# A helical minibinder against glucosyl-3-phosphoglycerate synthase

The surface covered by this 64-residue minibinder was mostly helical, with hydrophobic side chains bordered by charged residues and short loops. It belonged to a glucosyl-3-phosphoglycerate synthase from the Terrabacteria group. All structures and binding effects here came from computation rather than experiment.

Target sequence: MADRQPECSLVIRAFNEEKHIGKLLEGVARQTIQDVQIILVDSGSTDATLAIASHYPVEIVQIQPDDFTFGRSLNLGCSRARGEFIVIASAHVYPVYPDWLEQLLKPFEDPQVALSYGRQRGNDSTKFSEHQHFAKVFPERSNQRQDHPLCNNANAAIRRSLWEQQPYDEALPGLEDVAWASWALSEGYHLAYSAEAEVVHVHNETPRQVFNRYRREAMALRRIQPGASFGFWDFIRLLGLNLISDSWQAARERRLLREAREILWFRTLQFWGTYQGFRHKGPVEQTIIRSLYYPNDKDRGRAPSGRTAEPIDYAHP

Starting binder: MKLSYGMSSKELFKNFIILSKEYIKAKAKGDKEKAEYYEEQLEKLLDFAYLNPYLPYFYKYYKN

Here is the predicted structure of the unmutated complex.
């Protein structure tokens, strides 16, 4: 079979995504760009994730949980990519529009663009404070020439030739996307933000998962920026300001009483997790990394049943 | 008010208090233009405060 170059290569990281992976893969099948190499990097799924994915034209690559970092997983997937552009998506996003990939790749018409990323929104089950995050980080207006490294690998694309020059940092417990973008900026490239390349990003995190995510990101930020600090009074002031911000918006939407408990616990755990992550002074060893990514280690001990699961019918979302 | 990356959480909170006082005064006077101006400034400040854990990292990219 001839070694042909697809229009892009889509790299998806997955761990126990049986509820979501089918919707993403169906959304990809409905794109205006059809010639997509799909690479799924599985980090030890024990549910129906792989069975569902096997019903689509997906190359499955596995990484052992003990070897897992975001960067290692992404680099493993990117090493299989044959497209000029590598699209990176979370397993729990799905495209809103059939031209998602087309819009995500369009900014690369400018050869100075190293990375393009798209808009993210929540769904009906998304927490109020998470909706505020999406609105603030992913605005309605696109930016073809971004000169700061804020981006998000749940919905992004990079040039494969640039990835070959600089793979993702494999030691970071998070923010590998921001670190890569910072490298690209230092080389004279810029980023693009495409509001038209929109996905729904599905988060249904427990309080423990929210705490762990922000703790992990704070630990990563300290490694990226060693001078960064976040003291106890930073926690108090930023928690207070963000509680006010969320409450202001909820009141304007006439939802304050309904959302007040969730706003309180989400923001408290967000900033408490950030505070705890900045207090962590030791190295980020693999044992610590494992606890950050696999907080419920009991799932790892459960033997796969070997059962064949029928794919979820995505046509009726 | 002028926002800058590298601004401390203490300075953000100080500016929040200042802008809040001006907003309340404008609302009390019925000055819709000033009230809308200060509301917009408060929204920008609060969005900026959300990003504060990351601001030291991004300072060099936002200083202009």
């Amino acid at each position: 079979m001839a070694d042909r170059q697809p229009e892009c290569s889509l790299v998806i990281r997955a761990f126990n995504e049986e509820k979501h992976i089918g919707k993403l893969l169906e959304g990809v099948a409905r794109q205006t760009i059809q010639d997509v190499q799909i690479i799924l990097v599985d980090s030890g799924s024990t549910d129906a994730t792989l069975a569902i994915a096997s019903h689509y034209p997906v190359e499955i690559v596995q990484i052992q949980p003990d070897d897992f970092t975001f960067g290692r997983s992404l680099n493993l997937g990117c090493s299989r990519a044959r497209g000029e552009f590598i699209v990176i998506a979370s397993a729990h996003v799905y495209p809103v529009y059939p031209d998602w990939l087309e819009q995500l790749l369009k900014p690369f018409e400018d050869p100075q663009v190293a990375l393009s990323y798209g808009r993210q929104r929540g769904n009906d089950s998304t927490k109020f404070s998470e909706h505020q995050h999406f609105a603030k980080v992913f605005p309605e207006r696109s930016n073809q020439r971004q000169d700061h490294p804020l981006c998000n690998n749940a919905n992004a694309a990079i040039r494969r030739s640039l990835w070959e020059q600089q793979p993702y940092d494999e030691a970071l417990p998070g923010l590998e996307d921001v670190a890569w973008a910072s490298w690209a900026l230092s080389e004279g490239y810029h980023l693009a933000y495409s509001a038209e390349a929109e996905v729904v990003h599905v988060h249904n995190e427990t309080p423990r998962q929210v705490f762990n995510r922000y703790r992990r990101e704070a630990m990563a930020l300290r490694r990226i920026q060693p001078g960064a600090s976040f003291g106890f009074w930073d926690f108090i002031r930023l928690l207070g300001l963000n509680l006010i911000s969320d409450s202001w918006q909820a009141a304007r939407e006439r939802r304050l009483l309904r959302e007040a408990r969730e706003i309180l616990w989400f923001r408290t755990l967000q900033f408490w997790g950030t505070y705890q992550g900045f207090r962590h002074k030791g190295p980020v060893e693999q044992t610590i990394i494992r606890s950050l990514y696999y907080p419920n280690d009991k799932d790892r001990g459960r033997a796969p049943s070997g059962r064949t699961a029928e794919p979820i019918d995505y046509a009726h979302p | 008010m002028k926002l800058s990356y590298g601004m401390s959480s203490k300075e953000l909170f100080k500016n929040f208090i200042i802008l809040s006082k001006e907003y309340i005064k404008a609302k009390a006077k019925g000055d819709k233009e000033k009230a809308e101006y200060y509301e917009e400034q408060l929204e920008k400040l609060l969005d900026f405060a959300y990003l504060n854990p990351y601001l030291p990292y991004f300072y060099k990219y936002y200083k202009n």

Two binder helices made most of the contacts. Each round was compared with the parent sequence, the best design up to that point. Residues numbered above 64 are always the target's, and the rest are the binder's.

## Along the second helix

Round 1 combined Asp47Gln with Tyr57Glu and gave a much poorer predicted binder. Asp47 had formed a salt bridge with the target's Lys136, whereas glutamine packed on that lysine and hydrogen-bonded to its backbone. Tyr57 had rested on Leu221 and Gln225, but glutamate only grazed Leu221. Losing an ion pair and putting a charge beside leucine could both have hurt.

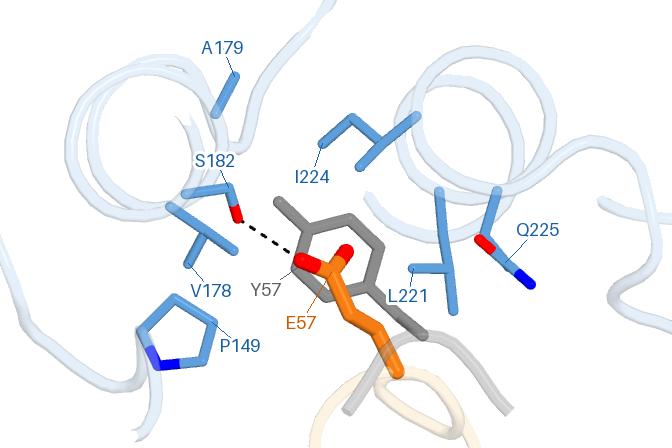
Tyr57Glu near the target's Leu221 and Gln225, with the old side chain gray, the new one orange and target residues blue. These views use one predicted model apiece and draw its polar contacts as dashes; only those that persist from model to model count as bonds in the text.

Tyr61Met, in round 2, made a poorer predicted binder. Tyrosine had only brushed the target's Ser182, and methionine brushed Ser182 and Gln225, while Tyr62 gained a hydrogen bond to Ser182. These contacts did not explain the decline.

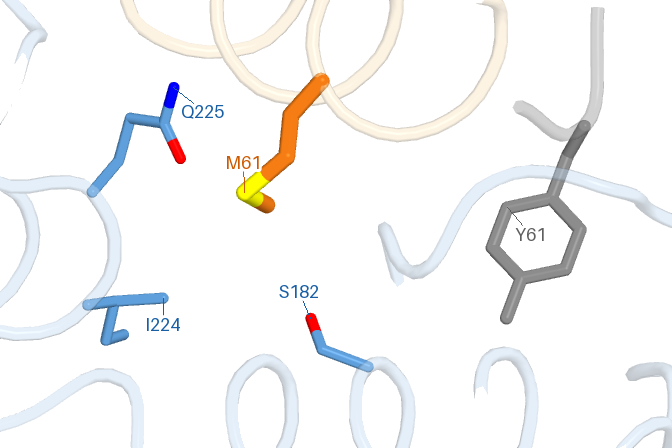
Tyr61Met near the target's Ser182, Ile224 and Gln225, with the old binder superimposed on the new pose.

## The Leu238 and Leu241 patch and its neighbors

In round 3, Leu12Gln with Asp47Val produced a far poorer predicted binder. Position 12 lay at the fringe of the target's Leu238 and Leu241 before and after. Val47 packed on Lys136 but could not pair with its charge. That loss may have mattered, as may a polar glutamine beside two leucines.

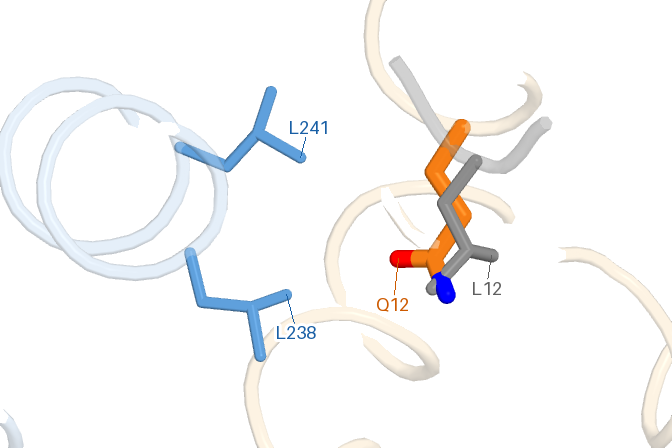
Leu12Gln beside the target's Leu238 and Leu241.

Round 4 tried Phe13Trp, and predicted binding was about unchanged. Both rings, carried on the first helix, packed against the target's Arg237 and Leu241. The larger indole apparently fitted without finding anything more to grip.

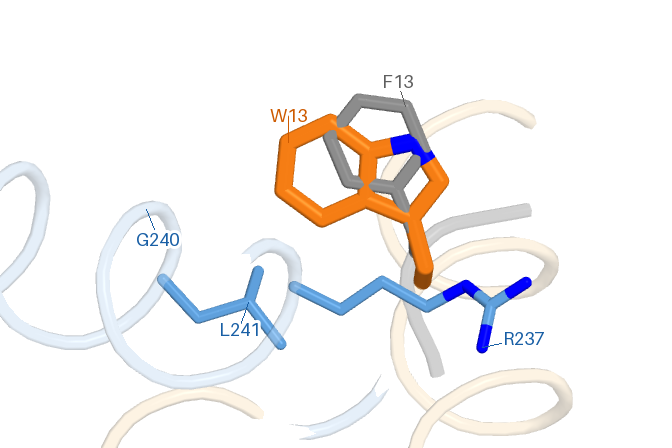
Phe13Trp with the target's Arg237, Gly240 and Leu241.

Asp47Gln and Pro53Trp made round 5 a much poorer predicted binder. Gln47 again gave up the salt bridge to Lys136. Pro53 had nestled among the target's Phe230, Leu238 and Phe271, whereas tryptophan met Tyr214, Phe271 and Thr274. Next door, Tyr54 lost its hydrogen bond to Glu217 and its packing on Leu221, suggesting that the bulky ring displaced it. Each Asp47 substitution had come with a second change, so its own cost remained unknown.

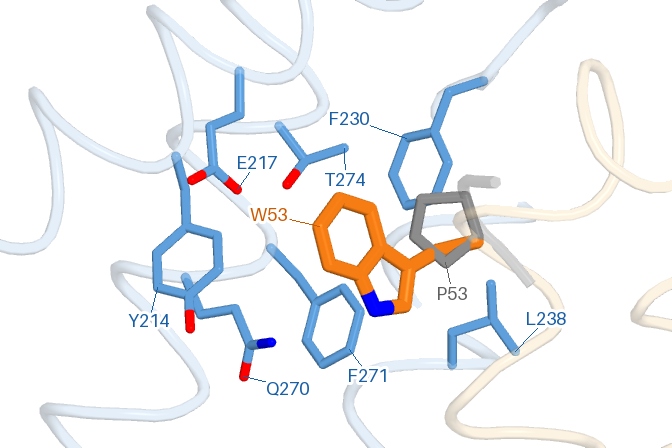
Pro53Trp among the target's Tyr214, Phe230, Leu238, Phe271 and Thr274.

## Around Ile244, Ser245 and Trp248

Round 6 introduced Leu46Phe, which was a better predicted binder. Leucine had packed on the target's Leu241 and Ser245, and phenylalanine lay against Ile244 and Ser245. Its broad ring probably covered this stretch of helix more fully. Phe46 entered the parent sequence.

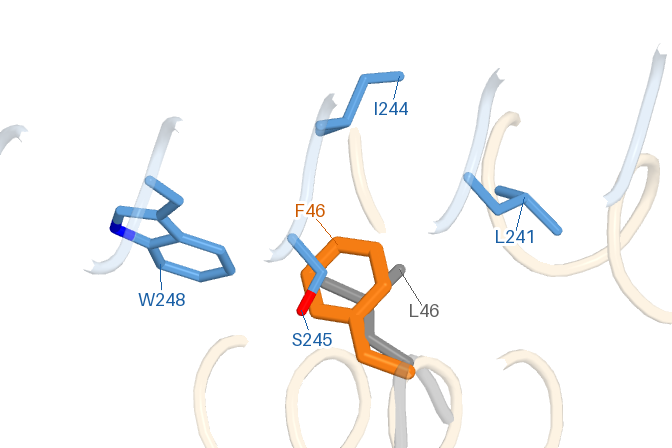
Leu46Phe facing the target's Leu241, Ile244, Ser245 and Trp248.

Pairing Glu39Tyr with the reversion Phe46Leu in round 7 yielded a poorer predicted binder. Tyr39 packed on the target's Trp248 and hydrogen-bonded to it, but the glutamate's salt bridge to Arg252 was gone. Leu46 touched Leu241 as well as Ile244 and Ser245. Given round 6, removing the ring probably contributed despite that wider reach.

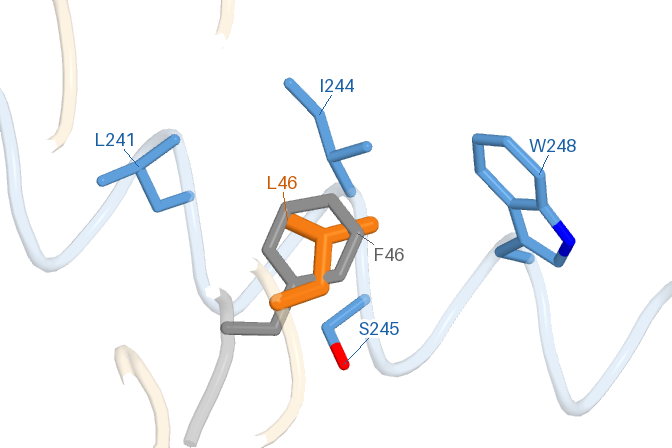
Phe46Leu alongside the target's Leu241, Ile244 and Ser245.

Round 8, Phe46Met with Ala49Asp, was a far poorer predicted binder. Phe46 had covered Ile244 and Ser245, while Ala49 had sat on the target's Leu241, its backbone hydrogen-bonded to Asn242. The variant could not be placed reliably, so its contacts were unknown. Burying a carboxylate against leucine was one plausible problem, and losing the ring was another.

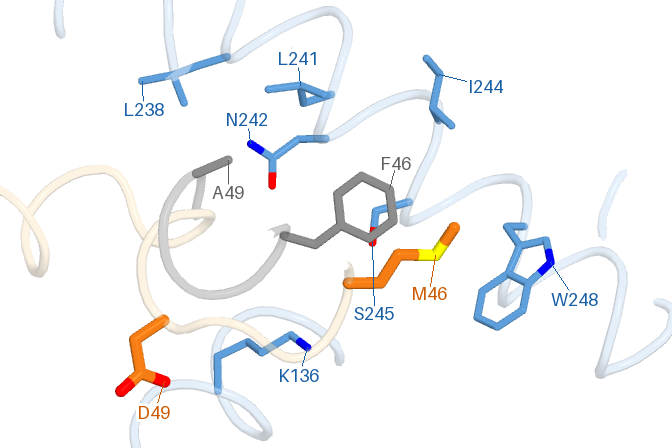
Phe46Met and Ala49Asp with the target's Leu241, Asn242, Ile244 and Ser245.

## The Gln225 and Arg252 edges

Lys10Glu and Tyr57His together gave a better predicted binder in round 9. Lys10 had packed on the target's Arg237, and glutamate scarcely reached it, though the swap presumably relieved charge repulsion. In this parent sequence, Tyr57 had contacted Val178, Leu221, Ile224 and Gln225 and hydrogen-bonded to Ser182. The smaller histidine packed on Gln225, Ala228 and Ser229 and hydrogen-bonded to the Ser229 backbone. Tyr54 and Leu55 gained packing on Leu150 and His148, respectively, while Tyr61 lost some of its own. Neither substitution could be credited alone, and both were carried forward.

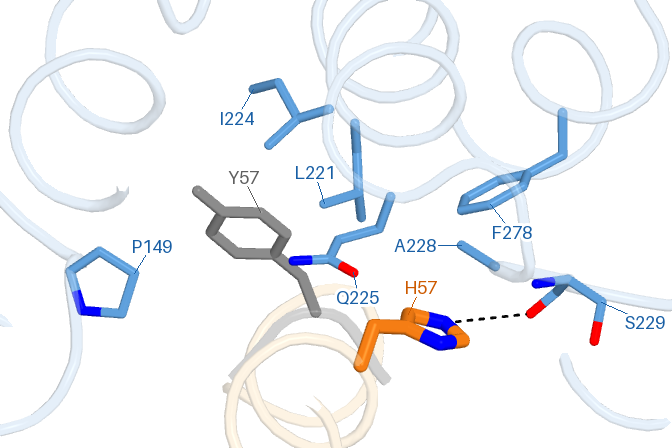
Tyr57His near the target's Leu221, Gln225, Ala228 and Ser229.

With Asn52His and His57Tyr, round 10 was neither a clearly better nor a clearly poorer predicted binder. Histidine at 52 packed on the target's Leu238 as asparagine had. Tyr57 kept Gln225 but lost Ala228 and Ser229. Unless His52 compensated, the hydrogen bond from His57 was worth little. The parent sequence stayed.

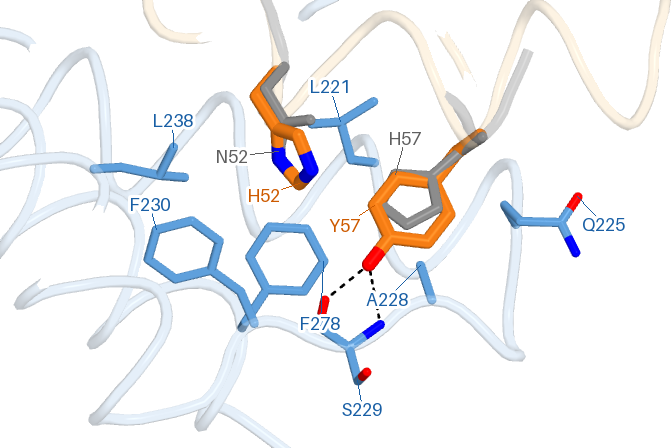
His57Tyr and Asn52His with the target's Gln225, Ala228, Ser229 and Leu238.

Round 11 made the single substitution Glu39Lys, and the result was a poorer predicted binder. Both side chains packed on the target's Trp248, but lysine replaced the salt bridge to Arg252 with a nearby like charge. Some packing farther along the helix also shifted, although the charge reversal seemed the simplest explanation.

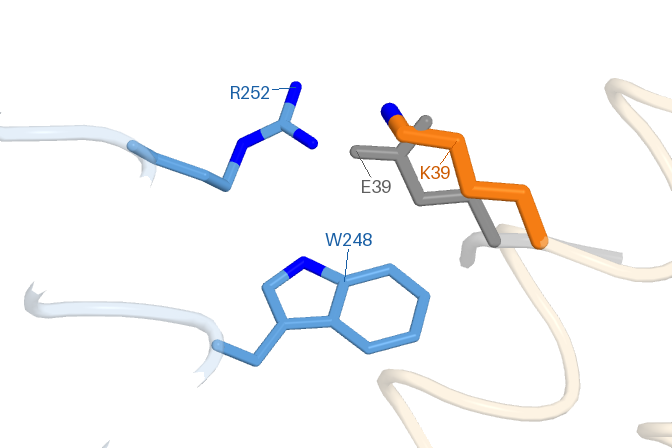
Glu39Lys next to the target's Trp248 and Arg252.

## The middle of the second helix and the tail

A poorer predicted binder came from Ala49Ile plus His57Tyr in round 12. Ile49 packed on the target's Leu241 and Asn242 but lacked the alanine's backbone hydrogen bond. Tyr57 left Gln225, Ala228 and Ser229 for Leu221. Tyr50 traded His133 for Gln132 and Asp246, and Pro53 lost Phe230. Since His57Tyr had appeared tolerable in round 10, crowding by the branched isoleucine was the likelier cause, though unproven.

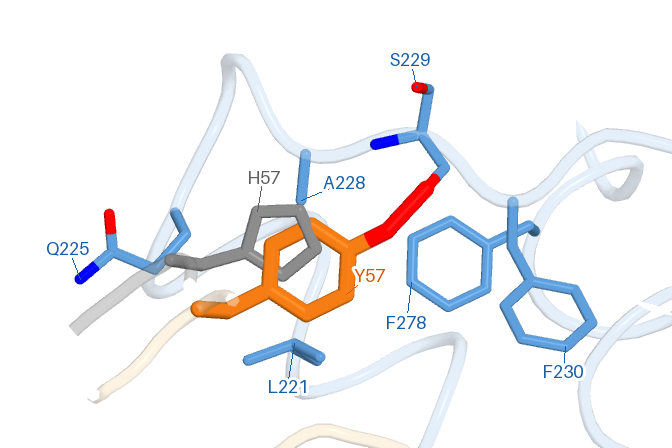
His57Tyr near the target's Leu221, Gln225, Ala228 and Ser229.

In round 13, Glu43Thr and Tyr50Phe left a poorer predicted binder. Glu43 had formed a salt bridge with the target's Arg252, and the short, neutral threonine made no lasting contact. Phe50 still packed on His133 and Arg267, but it lost Lys136 and, lacking a hydroxyl, the hydrogen bond to His133. Either polar loss could have been responsible.

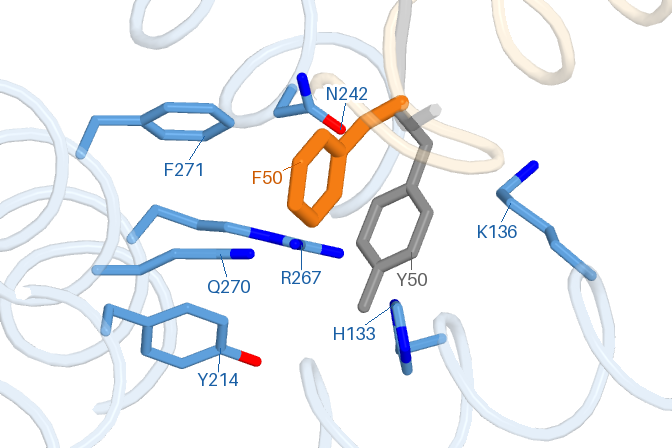
Tyr50Phe among the target's His133, Lys136 and Arg267.

Round 14 brought Asn52Trp and Pro53Ile, making a better predicted binder. Asparagine had reached only the target's Leu238, whereas tryptophan spread across Phe230, Asp234 and Leu238. Ile53 kept Phe230 and exchanged Leu238 and Phe271 for Thr274. More hydrophobic burial probably helped, and removing proline may have steadied the helix. The gain came despite losing the Asp47 salt bridge and the Ala49 backbone hydrogen bond. Both substitutions joined the parent sequence.

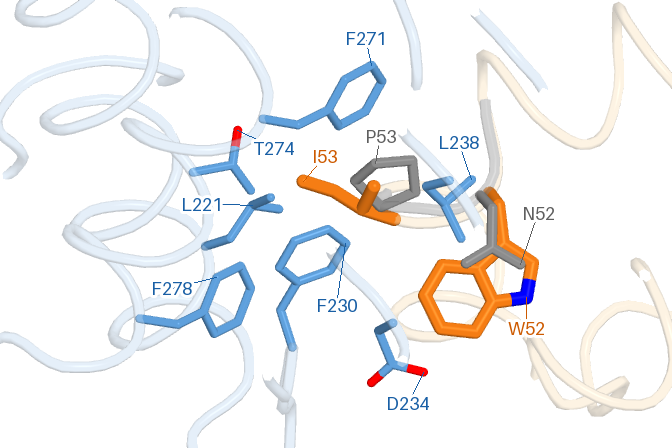
Pro53Ile and Asn52Trp with the target's Phe230, Asp234, Leu238 and Thr274.

Glu39Lys with Tyr62Phe, in round 15, was a poorer predicted binder. Lys39 again kept the target's Trp248 but lost the salt bridge to Arg252. In the binder's tail, Phe62 packed on His148, where tyrosine had made no stable contact, while Ile53 lost Phe230. Round 11 suggested that the charge reversal was at least partly responsible.

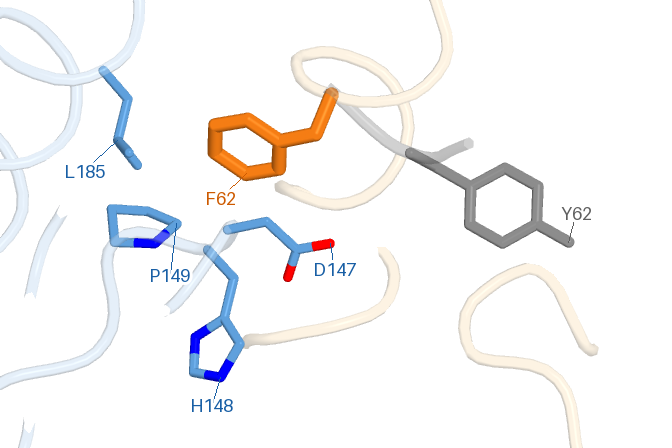
Tyr62Phe beside the target's His148, Pro149 and Leu185.

## What the predictions favored

The best design came from round 14 and carried Lys10Glu, Leu46Phe, Asn52Trp, Pro53Ile and Tyr57His. It was a far better predicted binder than the start, with a confidently modelled interface.

Final binder: MKLSYGMSSEELFKNFIILSKEYIKAKAKGDKEKAEYYEEQLEKLFDFAYLWIYLPHFYKYYKN

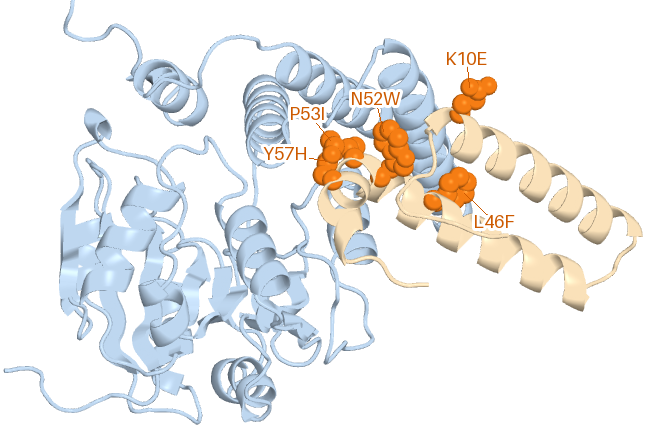
The final complex, with the target pale blue, the binder pale orange and side chains that differ from the start as orange spheres.

The predictions favored a hydrophobic center. The binder's Leu12, Phe13, Phe16 and a small Ala49 covered the target's Leu241, and an aromatic ring at 46 lay on Ile244 and Ser245. Trp52 and Ile53 were favored as a pair over Phe230, with Phe58 and Tyr61 extending the packing toward Pro149 and Leu185.

Around that center, the favored design set Glu39 and Glu43 against the target's Arg252. Tyr50, Tyr54 and Ser9 hydrogen-bonded to His133, Glu217 and the Asp234/Arg237 pair, respectively. Glu10 and His57 helped together, though tyrosine at 57 also seemed acceptable.

The clearest things to avoid were lysine at 39 and methionine at 61. On the weaker evidence of paired substitutions, the predictions also argued against bulk or charge at 49, tryptophan at 53, glutamate at 57, glutamine at 12, and replacing Asp47, Glu43 or Tyr50.